LptA is a periplasmic protein of Gammaproteobacteria that helps carry lipopolysaccharide to the outer membrane.

Target sequence: MAWALPEDRDLPVDIVSDTGEYFQEEGYGIYTGNVVLTQGTLEIKADKATFYLKEGALDYVVAESLQKGKLIKIKYLPNHDDPWVFGEGKTLHYYPNKELLTLLTNAEVIQANDVVKAEQIDYRLDTKKVTASRSKKEQIKITIQTGKGAK

The starting binder is a 69-residue miniprotein: MVFRGRVRKSKLPELRKLVRRLGKRYKILLLAFALDGDYYVYDIFISNEYVLSEEEVREIERELEEVAQ

The site centres on the target's strand from Val13 to Gly20 and a neighbouring hydrophobic surface that includes Tyr22, Tyr31, Phe51 and Leu53. The binder's second strand pairs with that strand through backbone hydrogen bonds, while its third strand lies against the hydrophobic surface. All structures and outcomes here are computed, and none is confirmed by experiment. Each trial makes replacements in the best binder so far, called the reference.

## Trial 1: Phe45Tyr

For the Phe45Tyr variant, we'd expect binding to be far weaker than the reference's. This third-strand residue still touches the target's Tyr22, Phe51 and Leu53, but binder Leu30 loses target Ile15. The added hydroxyl is probably costly in such nonpolar surroundings.

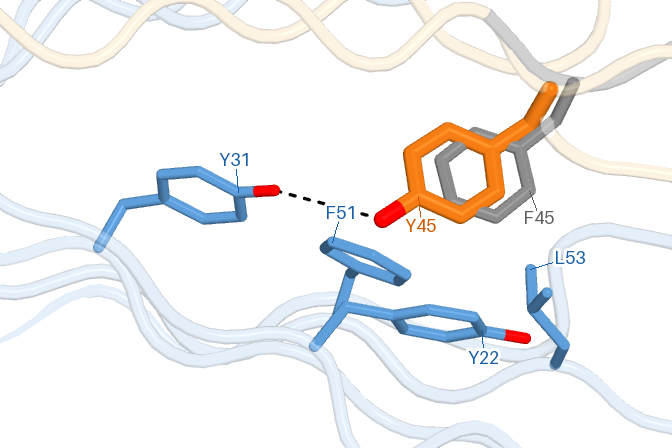
Phe45Tyr is shown with the old side chain in gray, the new in orange, and target Tyr22, Tyr31, Phe51 and Leu53 in blue. These views use one predicted model apiece and draw its polar contacts as dashes; the text counts only contacts that most of the models share.

## Trial 2: Phe33Glu and Phe45Gln

Following Phe33Glu and Phe45Gln, the binder is predicted to bind far less tightly. The original rings cover target Asp14 and Val16 from the second strand and the hydrophobic surface from the third. The variant cannot be placed reliably, so its contacts are unknown, though losing both nonpolar groups is a plausible cause.

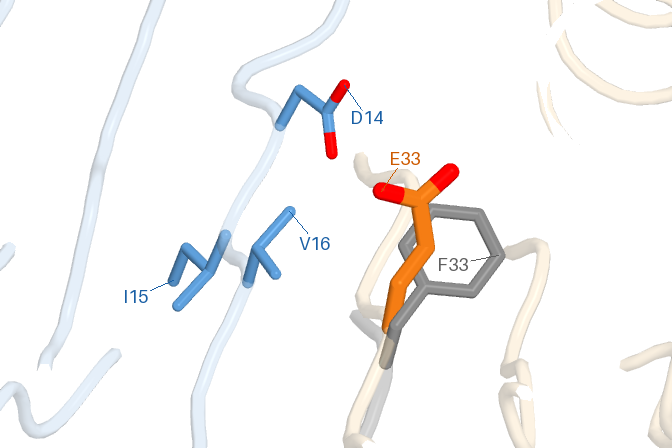
Phe33Glu is shown with target Asp14, Ile15 and Val16.

## Trial 3: Leu30Ile

The Leu30Ile mutant looks like a wash in the prediction. This second-strand side chain keeps target Phe51 and trades Val13 and Ile15 for Leu58, apparently an even exchange. The reference stays.

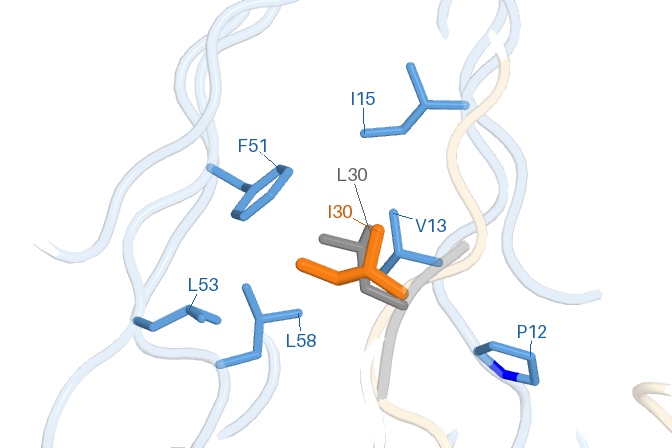
Leu30Ile is shown with target Val13, Ile15, Phe51 and Leu58.

## Trial 4: Leu35Thr

The predicted outcome of Leu35Thr is a loss of binding. Both loop residues rest against target Asp18 and form backbone bonds with Ser17 and Asp18, so the contacts leave the loss unexplained.

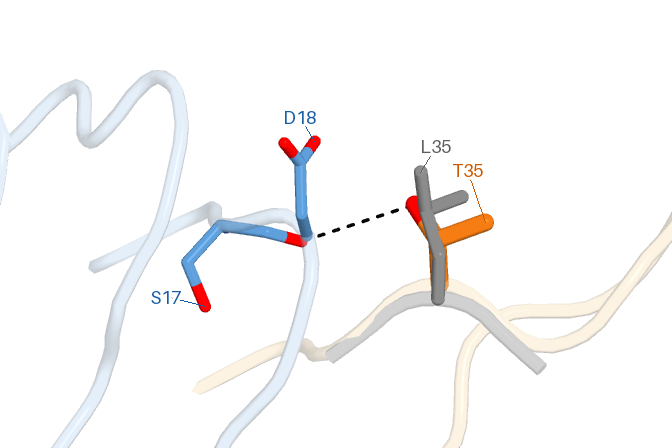
Leu35Thr is shown with target Ser17 and Asp18.

## Trial 5: Phe45Ile

With Phe45Ile, modelled binding improves. Isoleucine keeps the ring's target partners, Tyr22, Phe51 and Leu53. Binder Val2, Arg4 and Ala34 gain contacts with target Gln24, the Tyr22 backbone and Gly20, respectively, although binder Leu30 loses target Ile15. A smaller hydrophobe may let this binder settle closer. The variant becomes the reference.

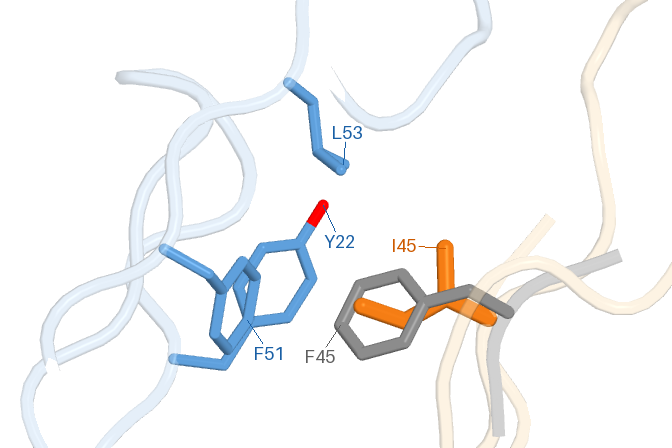
Phe45Ile is shown with target Tyr22, Phe51 and Leu53.

## Trial 6: Leu29Tyr and Ala32Tyr

For the variant with Leu29Tyr and Ala32Tyr, we'd expect much weaker binding. The binder shifts: Tyr29 gives up the backbone pairing with target Val13 and bonds to the target's Leu58 backbone, while position 32 leaves target Tyr31 to pair with Ile15 and Ser17. Two large rings may not fit the second strand's original alignment.

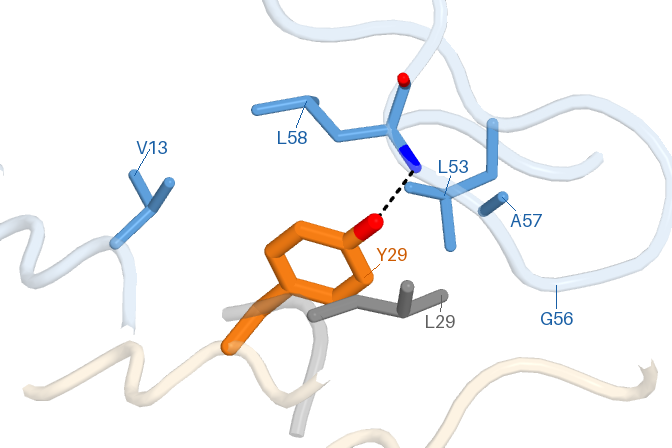
Leu29Tyr is shown with target Val13, Ala57 and Leu58.

## Trial 7: Tyr40Trp

Following Tyr40Trp, the binder is expected to bind less tightly. Either third-strand ring touches target Val16, but binder Ala34 now loses target Gly20. The bulkier indole finds no new partner and may disturb the nearby fit.

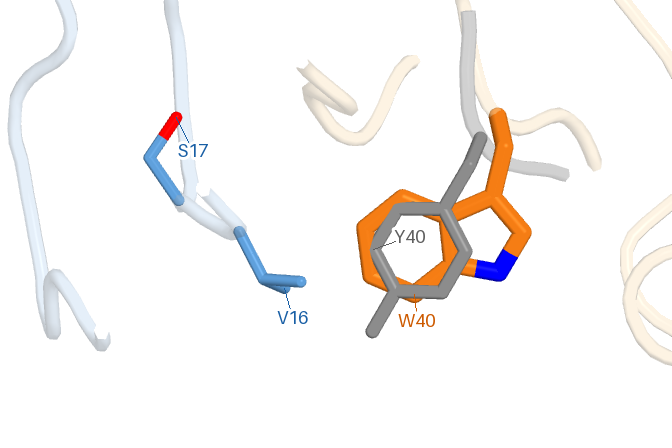
Tyr40Trp is shown with target Val16 and Ser17.

## Trial 8: Ile28Val and Asp43Asn

The mutant with Ile28Val and Asp43Asn looks like an improvement in predicted binding. Binder Val28 keeps the second strand's contact with target Pro12. On the third strand, Asn43 stays against target Tyr22 and adds a hydrogen bond to Tyr31, while binder Arg4 moves its bond from the target's Tyr22 backbone to Gln24. A neutral amide may suit this aromatic surface better than a charge, but neither replacement is tested alone. Both enter the reference.

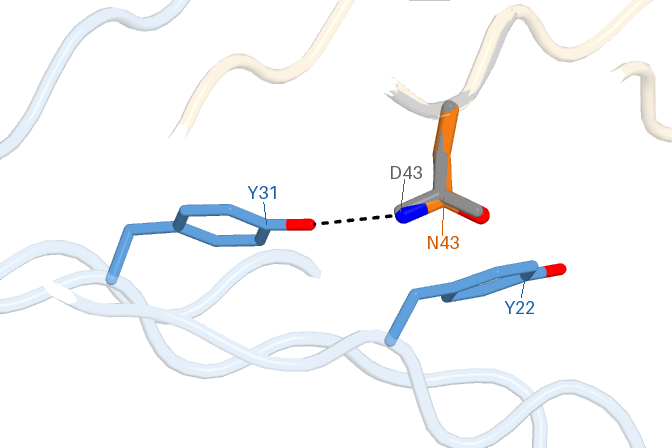
Asp43Asn is shown with target Tyr22 and Tyr31.

## Trial 9: Phe33Ala

The computed outcome of Phe33Ala is no real change in binding. Alanine keeps the backbone bonds to target Ile15 and Ser17 but loses Val16. Leu12 in the binder's first helix picks up that contact, perhaps compensating. The reference stays.

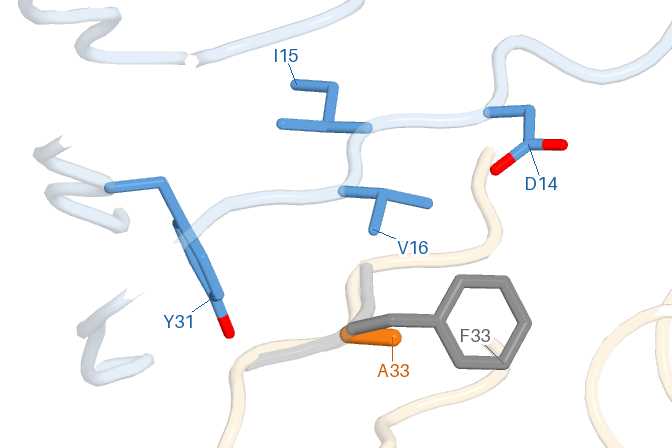
Phe33Ala is shown with target Asp14, Ile15, Val16 and Tyr31.

## Trial 10: Phe33Ala and Asn48Lys

With Phe33Ala and Asn48Lys, predicted binding is essentially unaffected. Binder Leu12 again takes over target Val16, and the loop's Lys48 rests on target Gly56, which asparagine only grazes. That closer contact seems to add little, and neither replacement is kept.

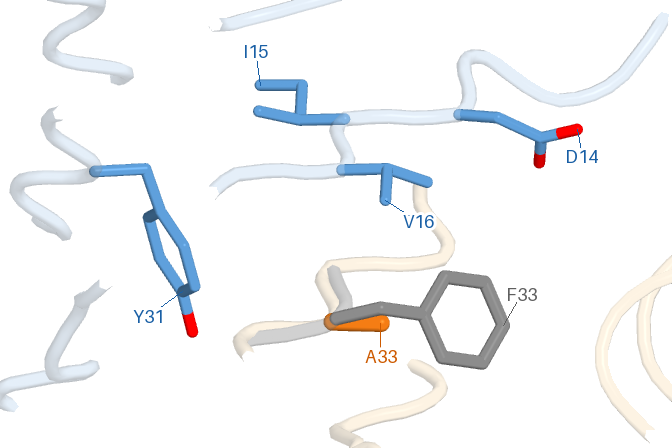
Phe33Ala from this pair is shown with target Asp14, Ile15, Val16 and Tyr31.

## Trial 11: Leu30Asn and Ser47Glu

For the variant with Leu30Asn and Ser47Glu, we'd expect far weaker binding. The binder shifts, and side chain 30 leaves target Val13 and Phe51 to hydrogen-bond with Asp14. Loop residue 47 moves from the fringe of target Gly56 onto Ala57. Losing a hydrophobe from the pairing strand is a likely cost, though the two effects cannot be separated.

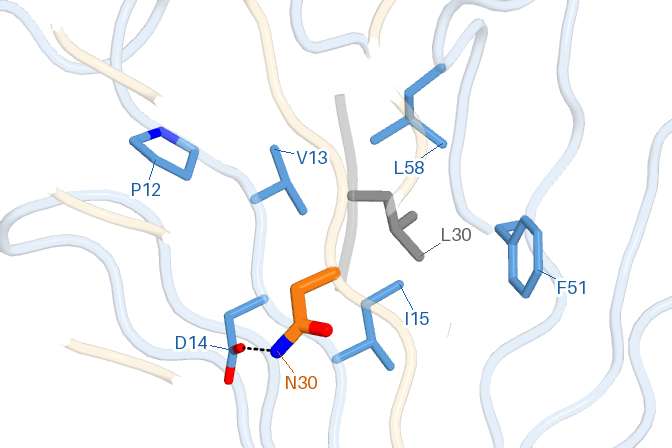
Leu30Asn is shown with target Val13, Asp14, Ile15 and Phe51.

## Trial 12: Ile45Phe

Following Ile45Phe, the binder is predicted to bind about as tightly as the reference. Target Tyr22, Phe51 and Leu53 remain covered, while binder Leu30 regains target Ile15 and binder Val2 loses target Gln24. Isoleucine's earlier advantage apparently depends on the surrounding sequence. The reference keeps Ile45.

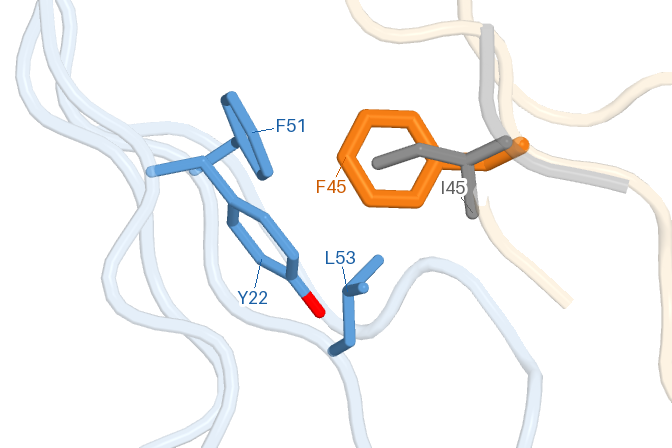
Ile45Phe is shown with target Tyr22, Phe51 and Leu53.

## Trial 13: Val2Thr and Leu35Lys

Honestly, the mutant with Val2Thr and Leu35Lys looks like a wash as modelled. On the first strand, Thr2 turns a packing contact with target Gln24 into a hydrogen bond, and binder Lys35 adds a salt bridge to target Asp18. These polar pairs may only repay the cost of shedding water. Neither is kept.

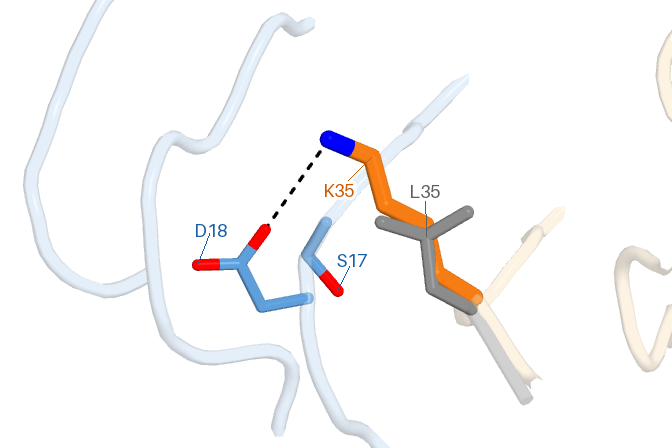
Leu35Lys is shown with target Ser17 and Asp18.

## Trial 14: Val28Gly and Ala32Ile

The predicted outcome of Val28Gly with Ala32Ile is no real change in binding. Binder Gly28 trades target Pro12 for a backbone bond to Asp10. Binder Ile32 reaches beyond target Tyr31 to Ile15, Tyr22 and Phe51, but binder Asn43 loses its bond to that Tyr31. Gains and losses may cancel, and the reference stays.

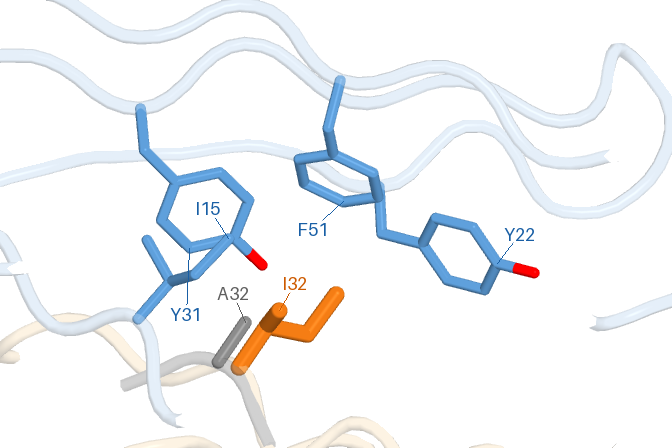
Ala32Ile is shown with target Ile15, Tyr22, Tyr31 and Phe51.

## Trial 15: Leu31His and Phe33Val

With Leu31His and Phe33Val, modelled binding suffers. The second strand shifts, taking side chain 31 from target Pro12 and Asp14 to Ile15, Tyr22 and Tyr31, and side chain 33 from target Val16 to Thr19, Gly20 and Tyr31. Despite a hydrogen bond to target Tyr31, histidine may be too polar for this surface.

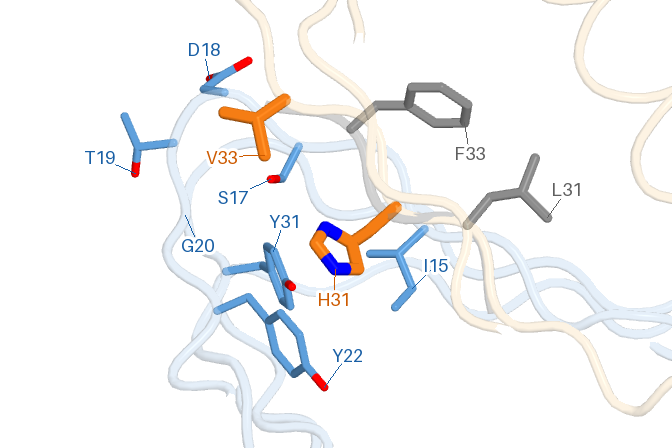
Leu31His and Phe33Val are shown with target Ile15, Thr19, Gly20, Tyr22 and Tyr31.

## Trial 16: Val2Asn and Leu30Phe

For the variant with Val2Asn and Leu30Phe, we'd expect binding on par with the reference's. Binder Asn2 loses target Tyr22 but hydrogen-bonds to Gln24. The binder shifts, so Phe30 leaves target Phe51, lies against Asp14 and pairs its backbone with Val13 and Ile15. This alternative alignment seems similarly workable, and the reference stays.

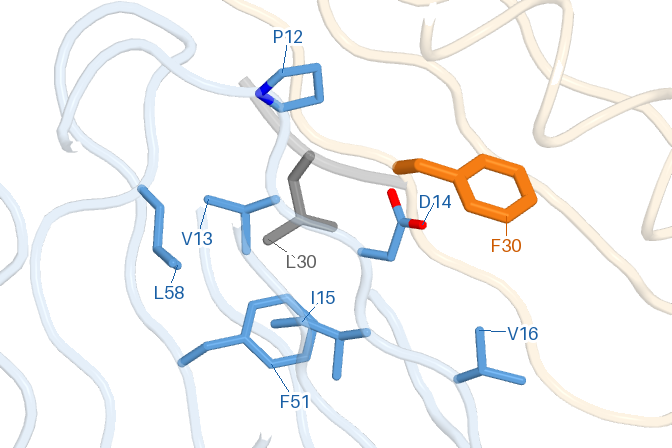
Leu30Phe is shown with target Val13, Asp14, Ile15 and Phe51.

## Trial 17: Phe33Ala and Gly37Glu

Following Phe33Ala and Gly37Glu, the binder is predicted to bind more tightly. The strand pairing slips by one residue, with binder Val28 replacing Leu29 opposite target Val13. Position 33 leaves target Ile15, Val16 and Ser17 for Thr19 and Tyr31. Since Phe33Ala alone is neutral, Gly37Glu appears to matter, at least in this combination. The contacts do not show how, because loop position 37 has no lasting target partner before or after. Both replacements enter the reference.

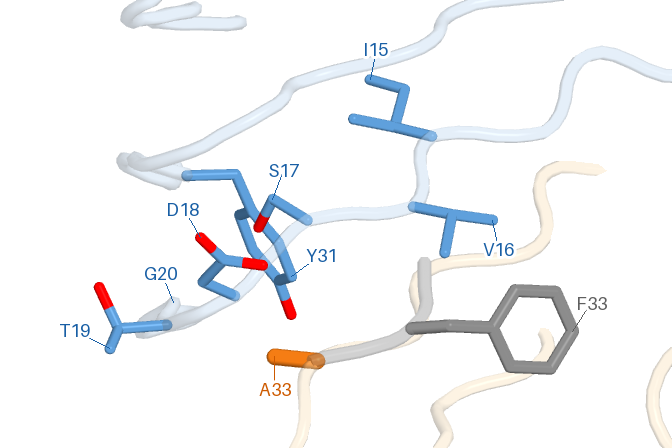
Phe33Ala is shown with target Ile15, Val16, Ser17, Thr19 and Tyr31.

## Trial 18: Leu29Trp

The Leu29Trp mutant looks like a large step backward in predicted binding. In the new alignment, binder Leu29 sits among target Val13, Ile15 and Phe51. Tryptophan keeps only the first and reaches target Leu53 and Leu58 instead, while binder Ser47 loses its bond to the target's Glu55 backbone. The indole is probably too large for leucine's niche.

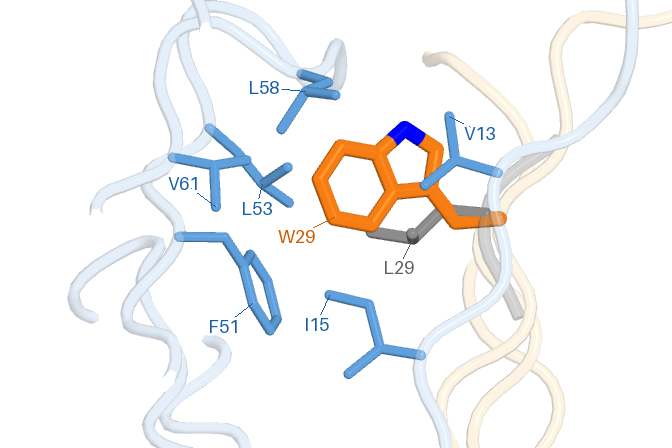
Leu29Trp is shown with target Val13, Ile15, Phe51, Leu53 and Leu58.

## The resulting design

The best design comes from trial 17 and carries Ile28Val, Phe33Ala, Gly37Glu, Asp43Asn and Phe45Ile. It is predicted to bind far better than the start, with a confidently modelled interface.

Final sequence: MVFRGRVRKSKLPELRKLVRRLGKRYKVLLLAAALDEDYYVYNIIISNEYVLSEEEVREIERELEEVAQ

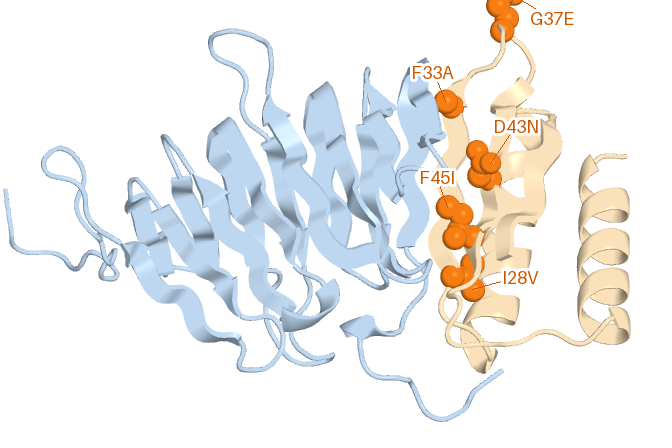
The final complex has the target in pale blue and the binder in pale orange, with side chains that differ from the start as orange spheres.

## What LptA wants from a binder

The predictions favor a strand that extends the target's sheet. Binder residues 28, 30, 32 and 34 supply backbone bonds to target Val13, Ile15, Ser17 and Asp18. Between them, binder Leu29 and Leu31 cover the hydrophobic surface around target Ile15 and Phe51, and the small Ala33 meets target Thr19 and Tyr31. Because strand side chains alternate faces, a one-residue slip swaps these roles, so each replacement needs judging in its own alignment.

On the binder's third strand, the favored set is tyrosine at 40 against target Val16, neutral asparagine at 43 (tested only alongside Val28), and a fully nonpolar residue at 45. Around this core, binder Arg16 and Lys27 form salt bridges with target Asp14 and Asp10, respectively, though extra polar contacts from binder positions 2 and 35 together bring no predicted gain.

The predictions argue against tryptophan at 29 or 40, tyrosine at 45 and threonine at 35. With less certainty, since these come in pairs, they also disfavor tyrosines at 29 and 32 and polar replacements for the leucines at 30 and 31.